# Residue replacements in an antibody Fv designed against a DUF1573 protein

Target, a DUF1573 domain-containing protein from Bacteroidota: MKTNINTFLKDPLGFTKGIFCFKKVLSYLLCLTFASTFSQAKMEIKDAKKSFGMVKKGEVVKLDYDFTNTGTEPLLITDVEVSCSCTTVDFPKQPIAPGQSAKVIVSFDTKTVYDRQDRVVLVKSNDPKSPAKIRYKGIVLRK

Starting Fv: VH: QVQLVQSGAEVKKPGASVKVSCKASGYTLTSYGISWVRQAPGQGLEWMGVIRGGLYTKYAQKLQGRVTMTTDTSTSTAYMELRSLRSDDTAVYYCARRRNRSLDVWGQGTTVTVSS VL: DIQMTQSPSSLSASVGDRVTITCRASEDITFTLSWYQQKPGKAPKLLIYAASQLHTGVPSRFSGSGSGTDFTLTISSLQPEDFATYYCQQRLKGYTFGQGTKLEIK

Co-folded model of the target and the binder:
Amino acid sequence: MKTNINTFLKDPLGFTKGIFCFKKVLSYLLCLTFASTFSQAKMEIKDAKKSFGMVKKGEVVKLDYDFTNTGTEPLLITDVEVSCSCTTVDFPKQPIAPGQSAKVIVSFDTKTVYDRQDRVVLVKSNDPKSPAKIRYKGIVLRK
Amino acid sequence: QVQLVQSGAEVKKPGASVKVSCKASGYTLTSYGISWVRQAPGQGLEWMGVIRGGLYTKYAQKLQGRVTMTTDTSTSTAYMELRSLRSDDTAVYYCARRRNRSLDVWGQGTTVTVSS
Amino acid sequence: DIQMTQSPSSLSASVGDRVTITCRASEDITFTLSWYQQKPGKAPKLLIYAASQLHTGVPSRFSGSGSGTDFTLTISSLQPEDFATYYCQQRLKGYTFGQGTKLEIK
């Protein structure tokens, strides 16, 4: 999934244009090729682990996970993985530009679960360290 | 309701290319990824790659350089093209919708035979 | 790539039997494991996702368990329509299938 993200980004890495412009200077070519190894998207999540405390069975718990693209390439969230049908996730479908922030919103429906909950959501993206883990925990009262 | 319907069987010679189509109905094609999976005679399932039109494509490393996956949103059709065919590319080729972390809807399969 | 190894490669069983099939991942895949059933000449069908979640319309005699690297598919009381080949698939990094387990009538 990540290895082919570049086929849809029609902007050739800006570094390739620089390389073709510098025919005479070998040191410039070395610098440009070295610089290209640092270009990447980076999903930095502010608070990846959240508690919803205690809620009554049947409530819908909503949790916001703020993140910033601290990389140099557009960040694309490609998929999410959840551990049950009780969890749904709203996430940005378009790329997030470098330096920009957005959020992933988890909705946890407690209609069919009870007692201690400790669940992971995996957020897949073109970040080389993907997937990112976000977690939520709490207690669903049977009443 | 949700259906993936694939193009018909193909017989090809080594060195040729094949392009298999997968027409989606009952949902918007670009809302989910389409994976391609193949199965050689008597063998298991082999993942080939995934495309979500306009957003991303990923190919299995083994097939990198020989495969191209595309979509046409106006016809709700996904395509998989495999080039430089060899006899060990003989297989049934499936498209499948990626939803809820799994391949939940599958096409009927397209048999591709590569023989001299 | 993450390798998926199924055991056994084949087995014979009778209607009514309890059957277990295992799948091992080469690295920790958490809960990102799916099970598929395939009959000859047919496309695979999704049975279980997220290791243990039963796909809509799948009979309750099917169940999945496990996390991390070791996973099990169980059929509690085998029916005639259950004779098929079963595949696990990891979804953490890429989409690697196990080699399959052929379940045959005894």

Heavy- and light-chain residues carry the prefixes H: and L:, and unprefixed residues belong to the target. Numbering is sequential along each chain. All structures and binding outcomes here are computed predictions, and none is measured experimentally.

The site spans strands and adjoining loops, combining acidic Asp79 and Glu81, basic Lys124 and Lys133, and nonpolar Leu76, Val82, Val120, Leu122 and Pro131. In the starting model, CDR-H2 lies against Leu76 and Thr78, H:Arg98 and L:Arg91 meet the acidic residues, and L:Phe31 covers the valines and Leu122. Each variant is compared with the parent sequence, meaning the best design so far.

## 1. H:R52L + H:G54N

With H:R52L + H:G54N in place, predicted binding is better than that of the starting sequence. In CDR-H2, H:Arg52 only grazes Lys93, whereas H:Leu52 rests against Thr78, which may suit a shorter, nonpolar side chain. H:Asn54, like the glycine before it, makes no lasting contact, and L:Tyr95 gains a hydrogen bond to Lys124. Neither replacement can be credited alone, and both carry forward.

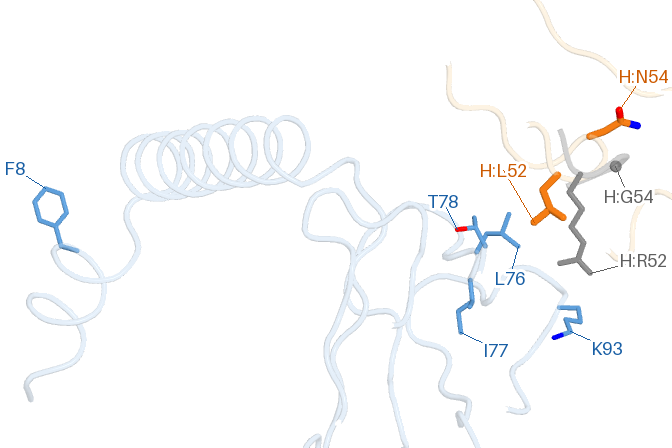
H:R52L + H:G54N near Leu76, Thr78 and Lys93, with old side chains gray, new ones orange and target residues blue. Here and below, any dashes link polar atoms that lie close in one sampled model; only those that persist from model to model count as bonds in the text.

## 2. L:T32N + L:R91Y + L:Y95S

This variant is predicted to be strongly affinity-lowering. In the parent sequence, L:Thr32 of CDR-L1 touches Glu81, while in CDR-L3 L:Arg91 forms salt bridges with Asp79 and Glu81 and L:Tyr95 hydrogen-bonds to Lys124. The variant cannot be placed reliably on the target, so disruption of this polar network is only an inference.

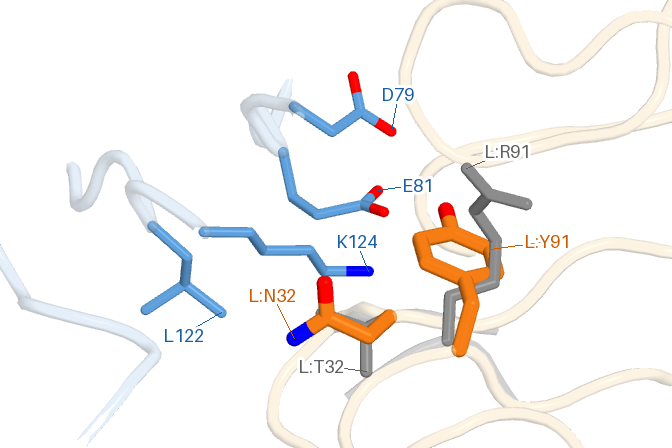
L:R91Y and L:T32N with target Asp79, Glu81, Leu122 and Lys124.

## 3. L:R91T

What L:R91T does to modelled binding is reduce it sharply. Threonine hydrogen-bonds to Glu81 and keeps the backbone hydrogen bond with Lys124, but the salt bridges disappear, as does the bond from L:Tyr95 to Lys124. These losses may matter together in this parent sequence, although the contacts do not settle the cause.

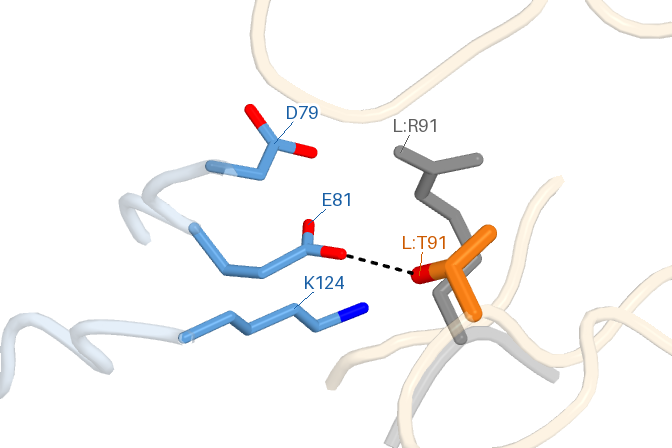
L:R91T with target Asp79, Glu81 and Lys124.

## 4. H:L52R + H:L55E + L:F31L

Introduced together, these replacements severely compromise predicted affinity. In the parent sequence, H:Leu52 meets Thr78, H:Leu55 meets Leu76 and Pro95, and L:Phe31 spans Glu81, Val82, Ser83, Val120 and Leu122. Adding charges and removing a ring plausibly spoils this packing, but no dependable bound structure emerges to show how.

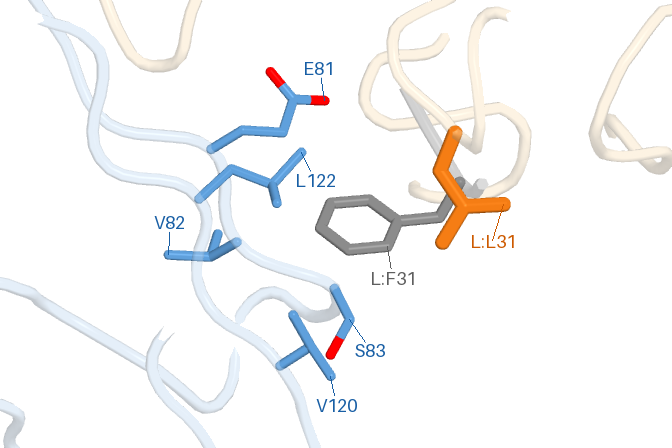
L:F31L with target Glu81, Val82, Ser83, Val120 and Leu122.

## 5. L:L92F

With L:L92F in place, the modelled Fv engages the target better than the parent sequence does. In CDR-L3, leucine reaches only Pro131, whereas phenylalanine also reaches Leu122, suggesting that the larger ring covers this nonpolar surface more fully. L:Lys93 gains contact with Pro131, although L:Phe31 leaves Leu122 and L:Tyr95 loses its bond to Lys124. The replacement is kept.

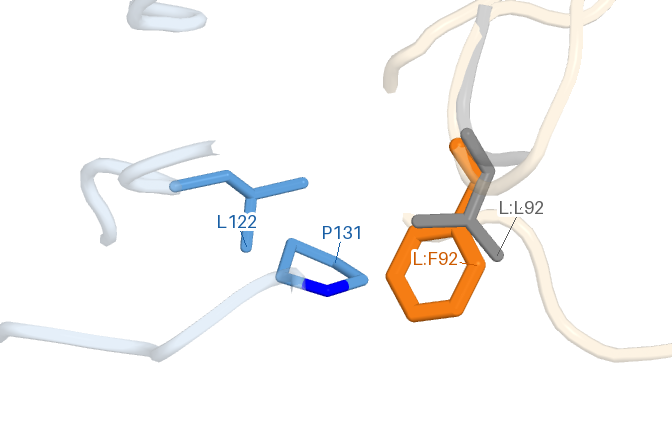
L:L92F with target Leu122 and Pro131.

## 6. H:Y56M + L:T30R + L:F92Y

This variant is computed to be affinity-lowering. H:Met56 preserves the CDR-H2 contacts with Leu76 and Thr78, L:Tyr92 preserves those with Leu122 and Pro131, and L:Phe31 regains Leu122. In CDR-L1, where L:Thr30 only brushes Leu122 and Lys133, L:Arg30 leans on Leu122 and brings positive charge near Lys133. Repulsion is a plausible cause, though the other replacements may contribute.

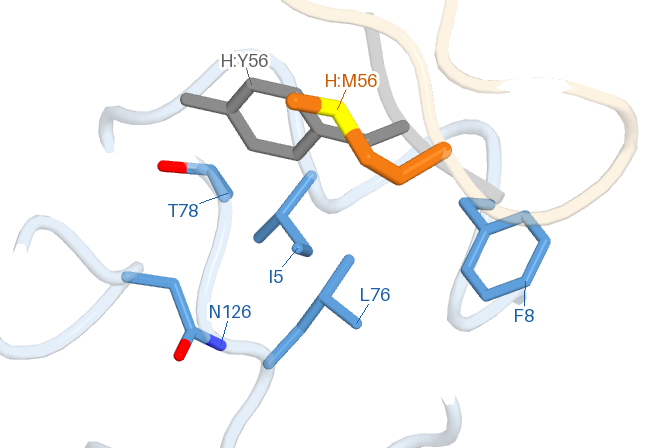
H:Y56M with target Leu76, Thr78 and Asn126.

## 7. H:L52N + L:F92L

The effect of H:L52N + L:F92L on predicted binding is a large reduction. H:Leu52 only skims Leu76 and Thr78 in this parent sequence, while H:Asn52 contacts Thr78 and hydrogen-bonds to its backbone. L:Leu92, however, retains little of the ring's contact with Leu122 and Pro131. That loss agrees with variant 5, but asparagine may carry its own cost.

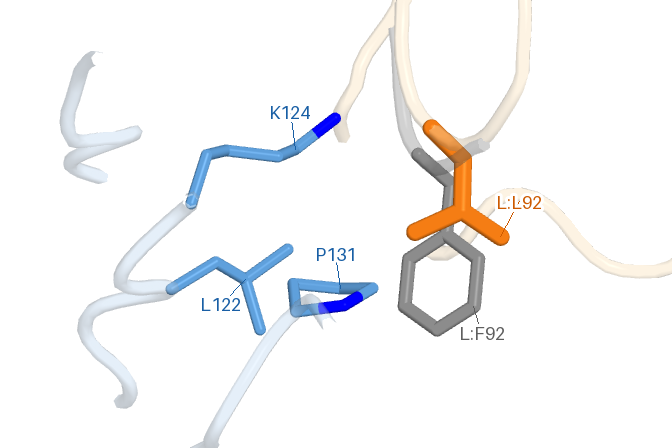
L:F92L with target Leu122, Lys124 and Pro131.

## 8. H:L55F + L:A50Q

Introduced into the binder, this pair gives a much weaker expected affinity. In the parent sequence, H:Leu55 lies against Leu76 and L:Ala50 of CDR-L2 against Ser83. Both replacements add bulk and may crowd the interface, but the variant's placement is too uncertain to tell.

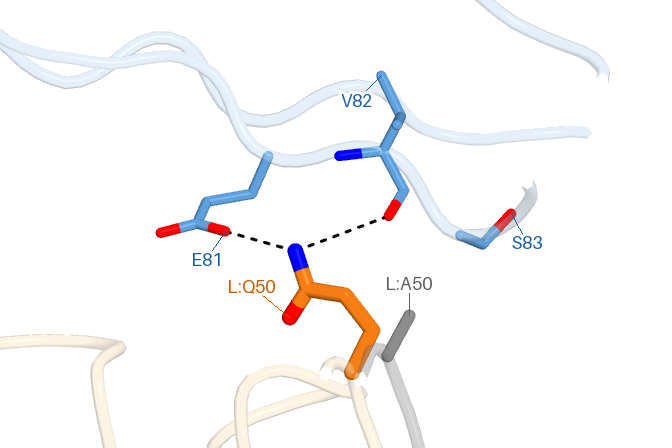
L:A50Q with target Glu81, Val82 and Ser83.

## 9. H:R101K + L:A50V + L:F92Y

With these replacements in place, predicted engagement is far worse than for the parent sequence. H:Lys101 in CDR-H3 loosens the arginine's contact with Val82, L:Val50 loosens the alanine's contact with Ser83, and L:Gln53 comes away from Ser83 and Cys84. L:Tyr92 still covers Leu122 and Pro131. Branched valine may displace CDR-L2, although its effect is not isolated.

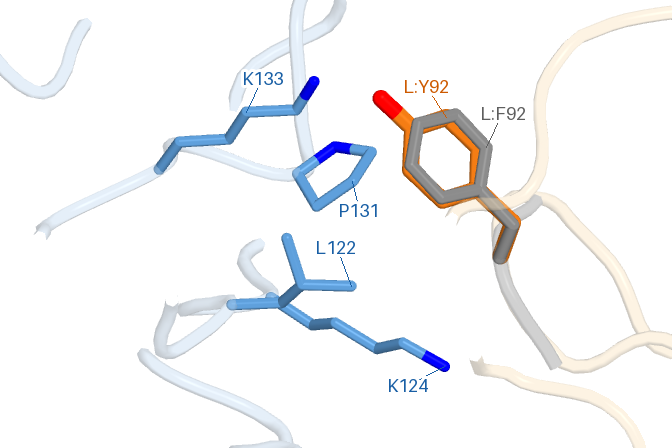
L:F92Y with target Leu122, Lys124, Pro131 and Lys133.

## 10. H:S31D + H:G33L + L:T30E

This variant is predicted to be affinity-enhancing. Unlike the marginally placed threonine, L:Glu30 lies along Leu122 and forms a salt bridge with Lys133. In CDR-H1, H:Leu33 reaches Asp79 where glycine makes no stable contact, while H:Asp31, like serine, has no consistent partner.

Elsewhere, L:Phe31 regains Leu122 and L:Tyr95 its bond to Lys124, while H:Tyr56 leaves Leu76 and H:Arg98 leaves Asp79. Charge pairing and added packing could each help, and all three replacements enter the parent sequence.

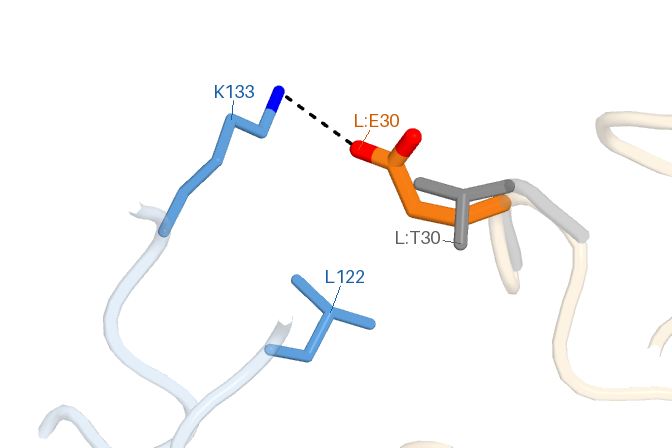
L:T30E with target Leu122 and Lys133.

## 11. H:R101S + L:R91S

What this pair does to modelled binding is essentially nothing. H:Arg101, which now touches Ser85 and hydrogen-bonds to Thr88 and the Thr87 backbone, gives way to a serine that bonds to Glu81 and the Val82 backbone. L:Ser91 exchanges the salt bridges for a hydrogen bond to Glu81, keeps the backbone bond with Lys124 and removes a positive charge beside that lysine. H:Tyr56 regains Leu76.

The salt bridges thus appear dispensable here. The contrast with variant 3 may reflect threonine's branching or the different parent sequence. Neither serine is adopted.

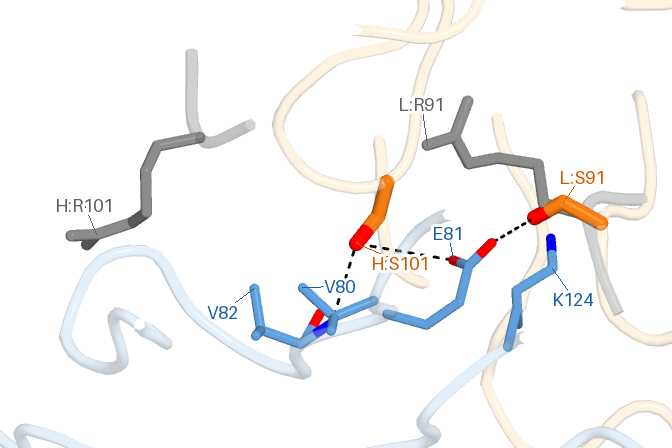
H:R101S + L:R91S with target Glu81, Val82 and Lys124.

## 12. H:L55Y + L:F31S + L:R91N

Once introduced, these replacements leave computed affinity badly compromised. They alter the leucine on Leu76 and Pro95, the ring over Val82, Val120 and Leu122, and the arginine paired with Asp79 and Glu81. Lost nonpolar packing is a likely contributor, but there is no trustworthy model of the new contacts.

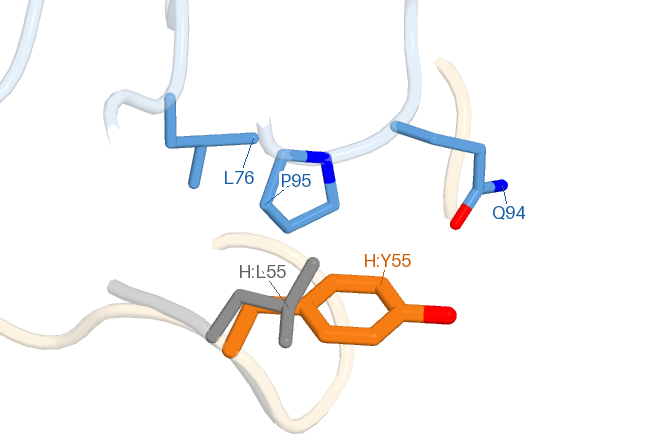
H:L55Y with target Leu76, Gln94 and Pro95.

## 13. L:F31S

With L:F31S alone, the target is predicted to be engaged far worse than by the parent sequence. L:Phe31 covers Glu81, Val82, Ser83, Val120 and Leu122, a surface that small, polar serine presumably cannot fill. No convincing bound arrangement is found. This replacement could by itself account for variant 12.

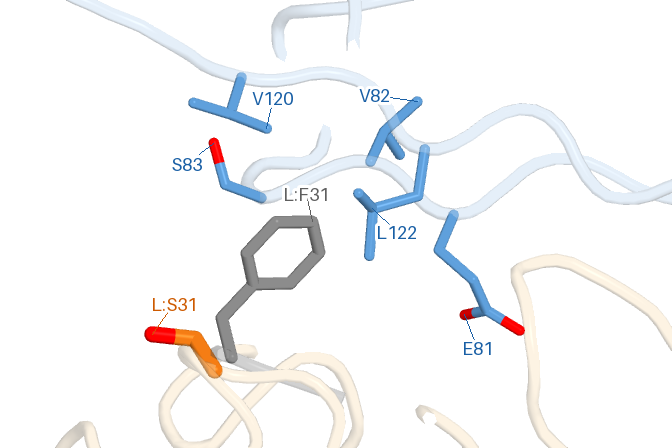
L:F31S with target Glu81, Val82, Ser83, Val120 and Leu122.

## 14. H:R98K + L:Q53N + L:R91S

This variant is computed to be affinity-preserving. L:Ser91 again trades salt bridges for a hydrogen bond to Glu81. Whereas H:Arg98 hardly reaches Glu81, H:Lys98 pairs with Asp79 and Glu81, which may compensate despite its closeness to Lys124. L:Asn53 keeps the glutamine's bond to the Ser83 backbone but not its packing. The parent sequence stands.

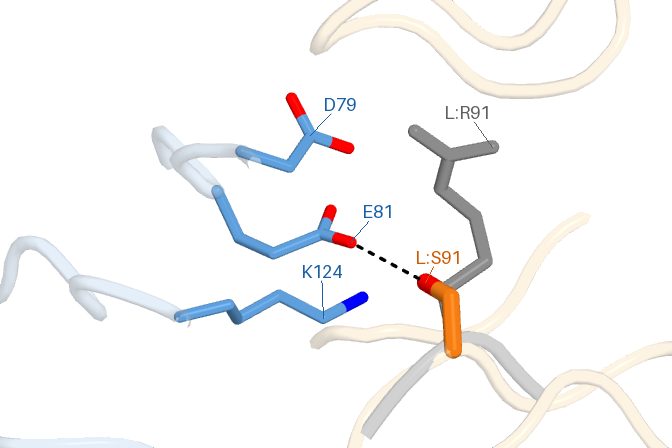
L:R91S with target Asp79, Glu81 and Lys124.

## 15. L:Q53N

On its own, L:Q53N makes essentially no difference to predicted binding. The shorter amide still hydrogen-bonds to the Ser83 backbone but no longer rests against Ser83 and Cys84, suggesting that this packing adds little. Glutamine is retained.

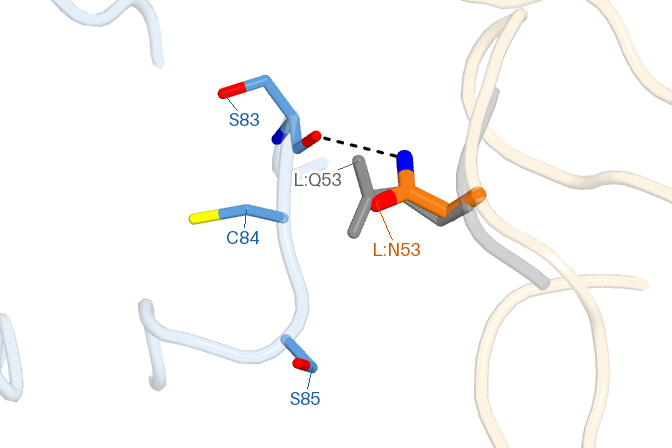
L:Q53N with target Ser83, Cys84 and Ser85.

## 16. H:R101S

Introduced alone, H:R101S gives a predicted affinity that is conserved. Serine gives up the arginine's contacts with Ser85, Thr87 and Thr88 without finding a stable partner, and L:Gln53 loses its bond to the Ser83 backbone. These interactions therefore seem to contribute little net benefit. The parent sequence is unchanged.

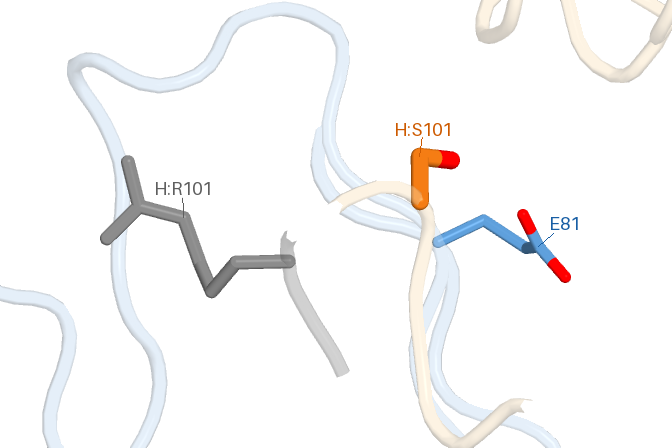
H:R101S with target Glu81.

## Final design and target preferences

The best design is variant 10, which carries H:S31D + H:G33L + H:R52L + H:G54N + L:T30E + L:L92F relative to the start. It is predicted to bind far better than the starting Fv, and its interface is modelled with confidence.

Final sequence: VH: QVQLVQSGAEVKKPGASVKVSCKASGYTLTDYLISWVRQAPGQGLEWMGVILGNLYTKYAQKLQGRVTMTTDTSTSTAYMELRSLRSDDTAVYYCARRRNRSLDVWGQGTTVTVSS VL: DIQMTQSPSSLSASVGDRVTITCRASEDIEFTLSWYQQKPGKAPKLLIYAASQLHTGVPSRFSGSGSGTDFTLTISSLQPEDFATYYCQQRFKGYTFGQGTKLEIK

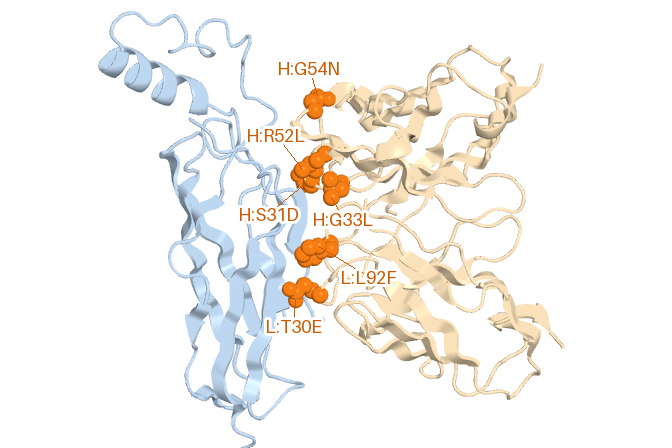
The final complex, with the target pale blue, the binder pale orange and side chains that differ from the start as orange spheres.

The predictions most clearly favor aromatic coverage of Val82, Val120, Leu122 and Pro131 by L:Phe31 and L:Phe92, each supported by a single replacement. On the weaker evidence of combined replacements, they also favor acidic L:Glu30 opposite Lys133, small L:Ala50 against Ser83, H:Leu33 beside Asp79, and nonpolar H:Leu52 and H:Leu55 over Leu76, Thr78 and Pro95.

L:Arg91 complements Asp79 and Glu81, although serine is tolerated there in the combinations tried on the final sequence. L:Gln53 accepts asparagine and H:Arg101 accepts serine, with no predicted gain.

The predictions argue against shrinking either phenylalanine and, in the parent sequence where it is tested, against L:Thr91. More tentatively, they disfavor positive charge facing Lys133, extra bulk at L:Ala50, and charged or aromatic substitutes for H:Leu55.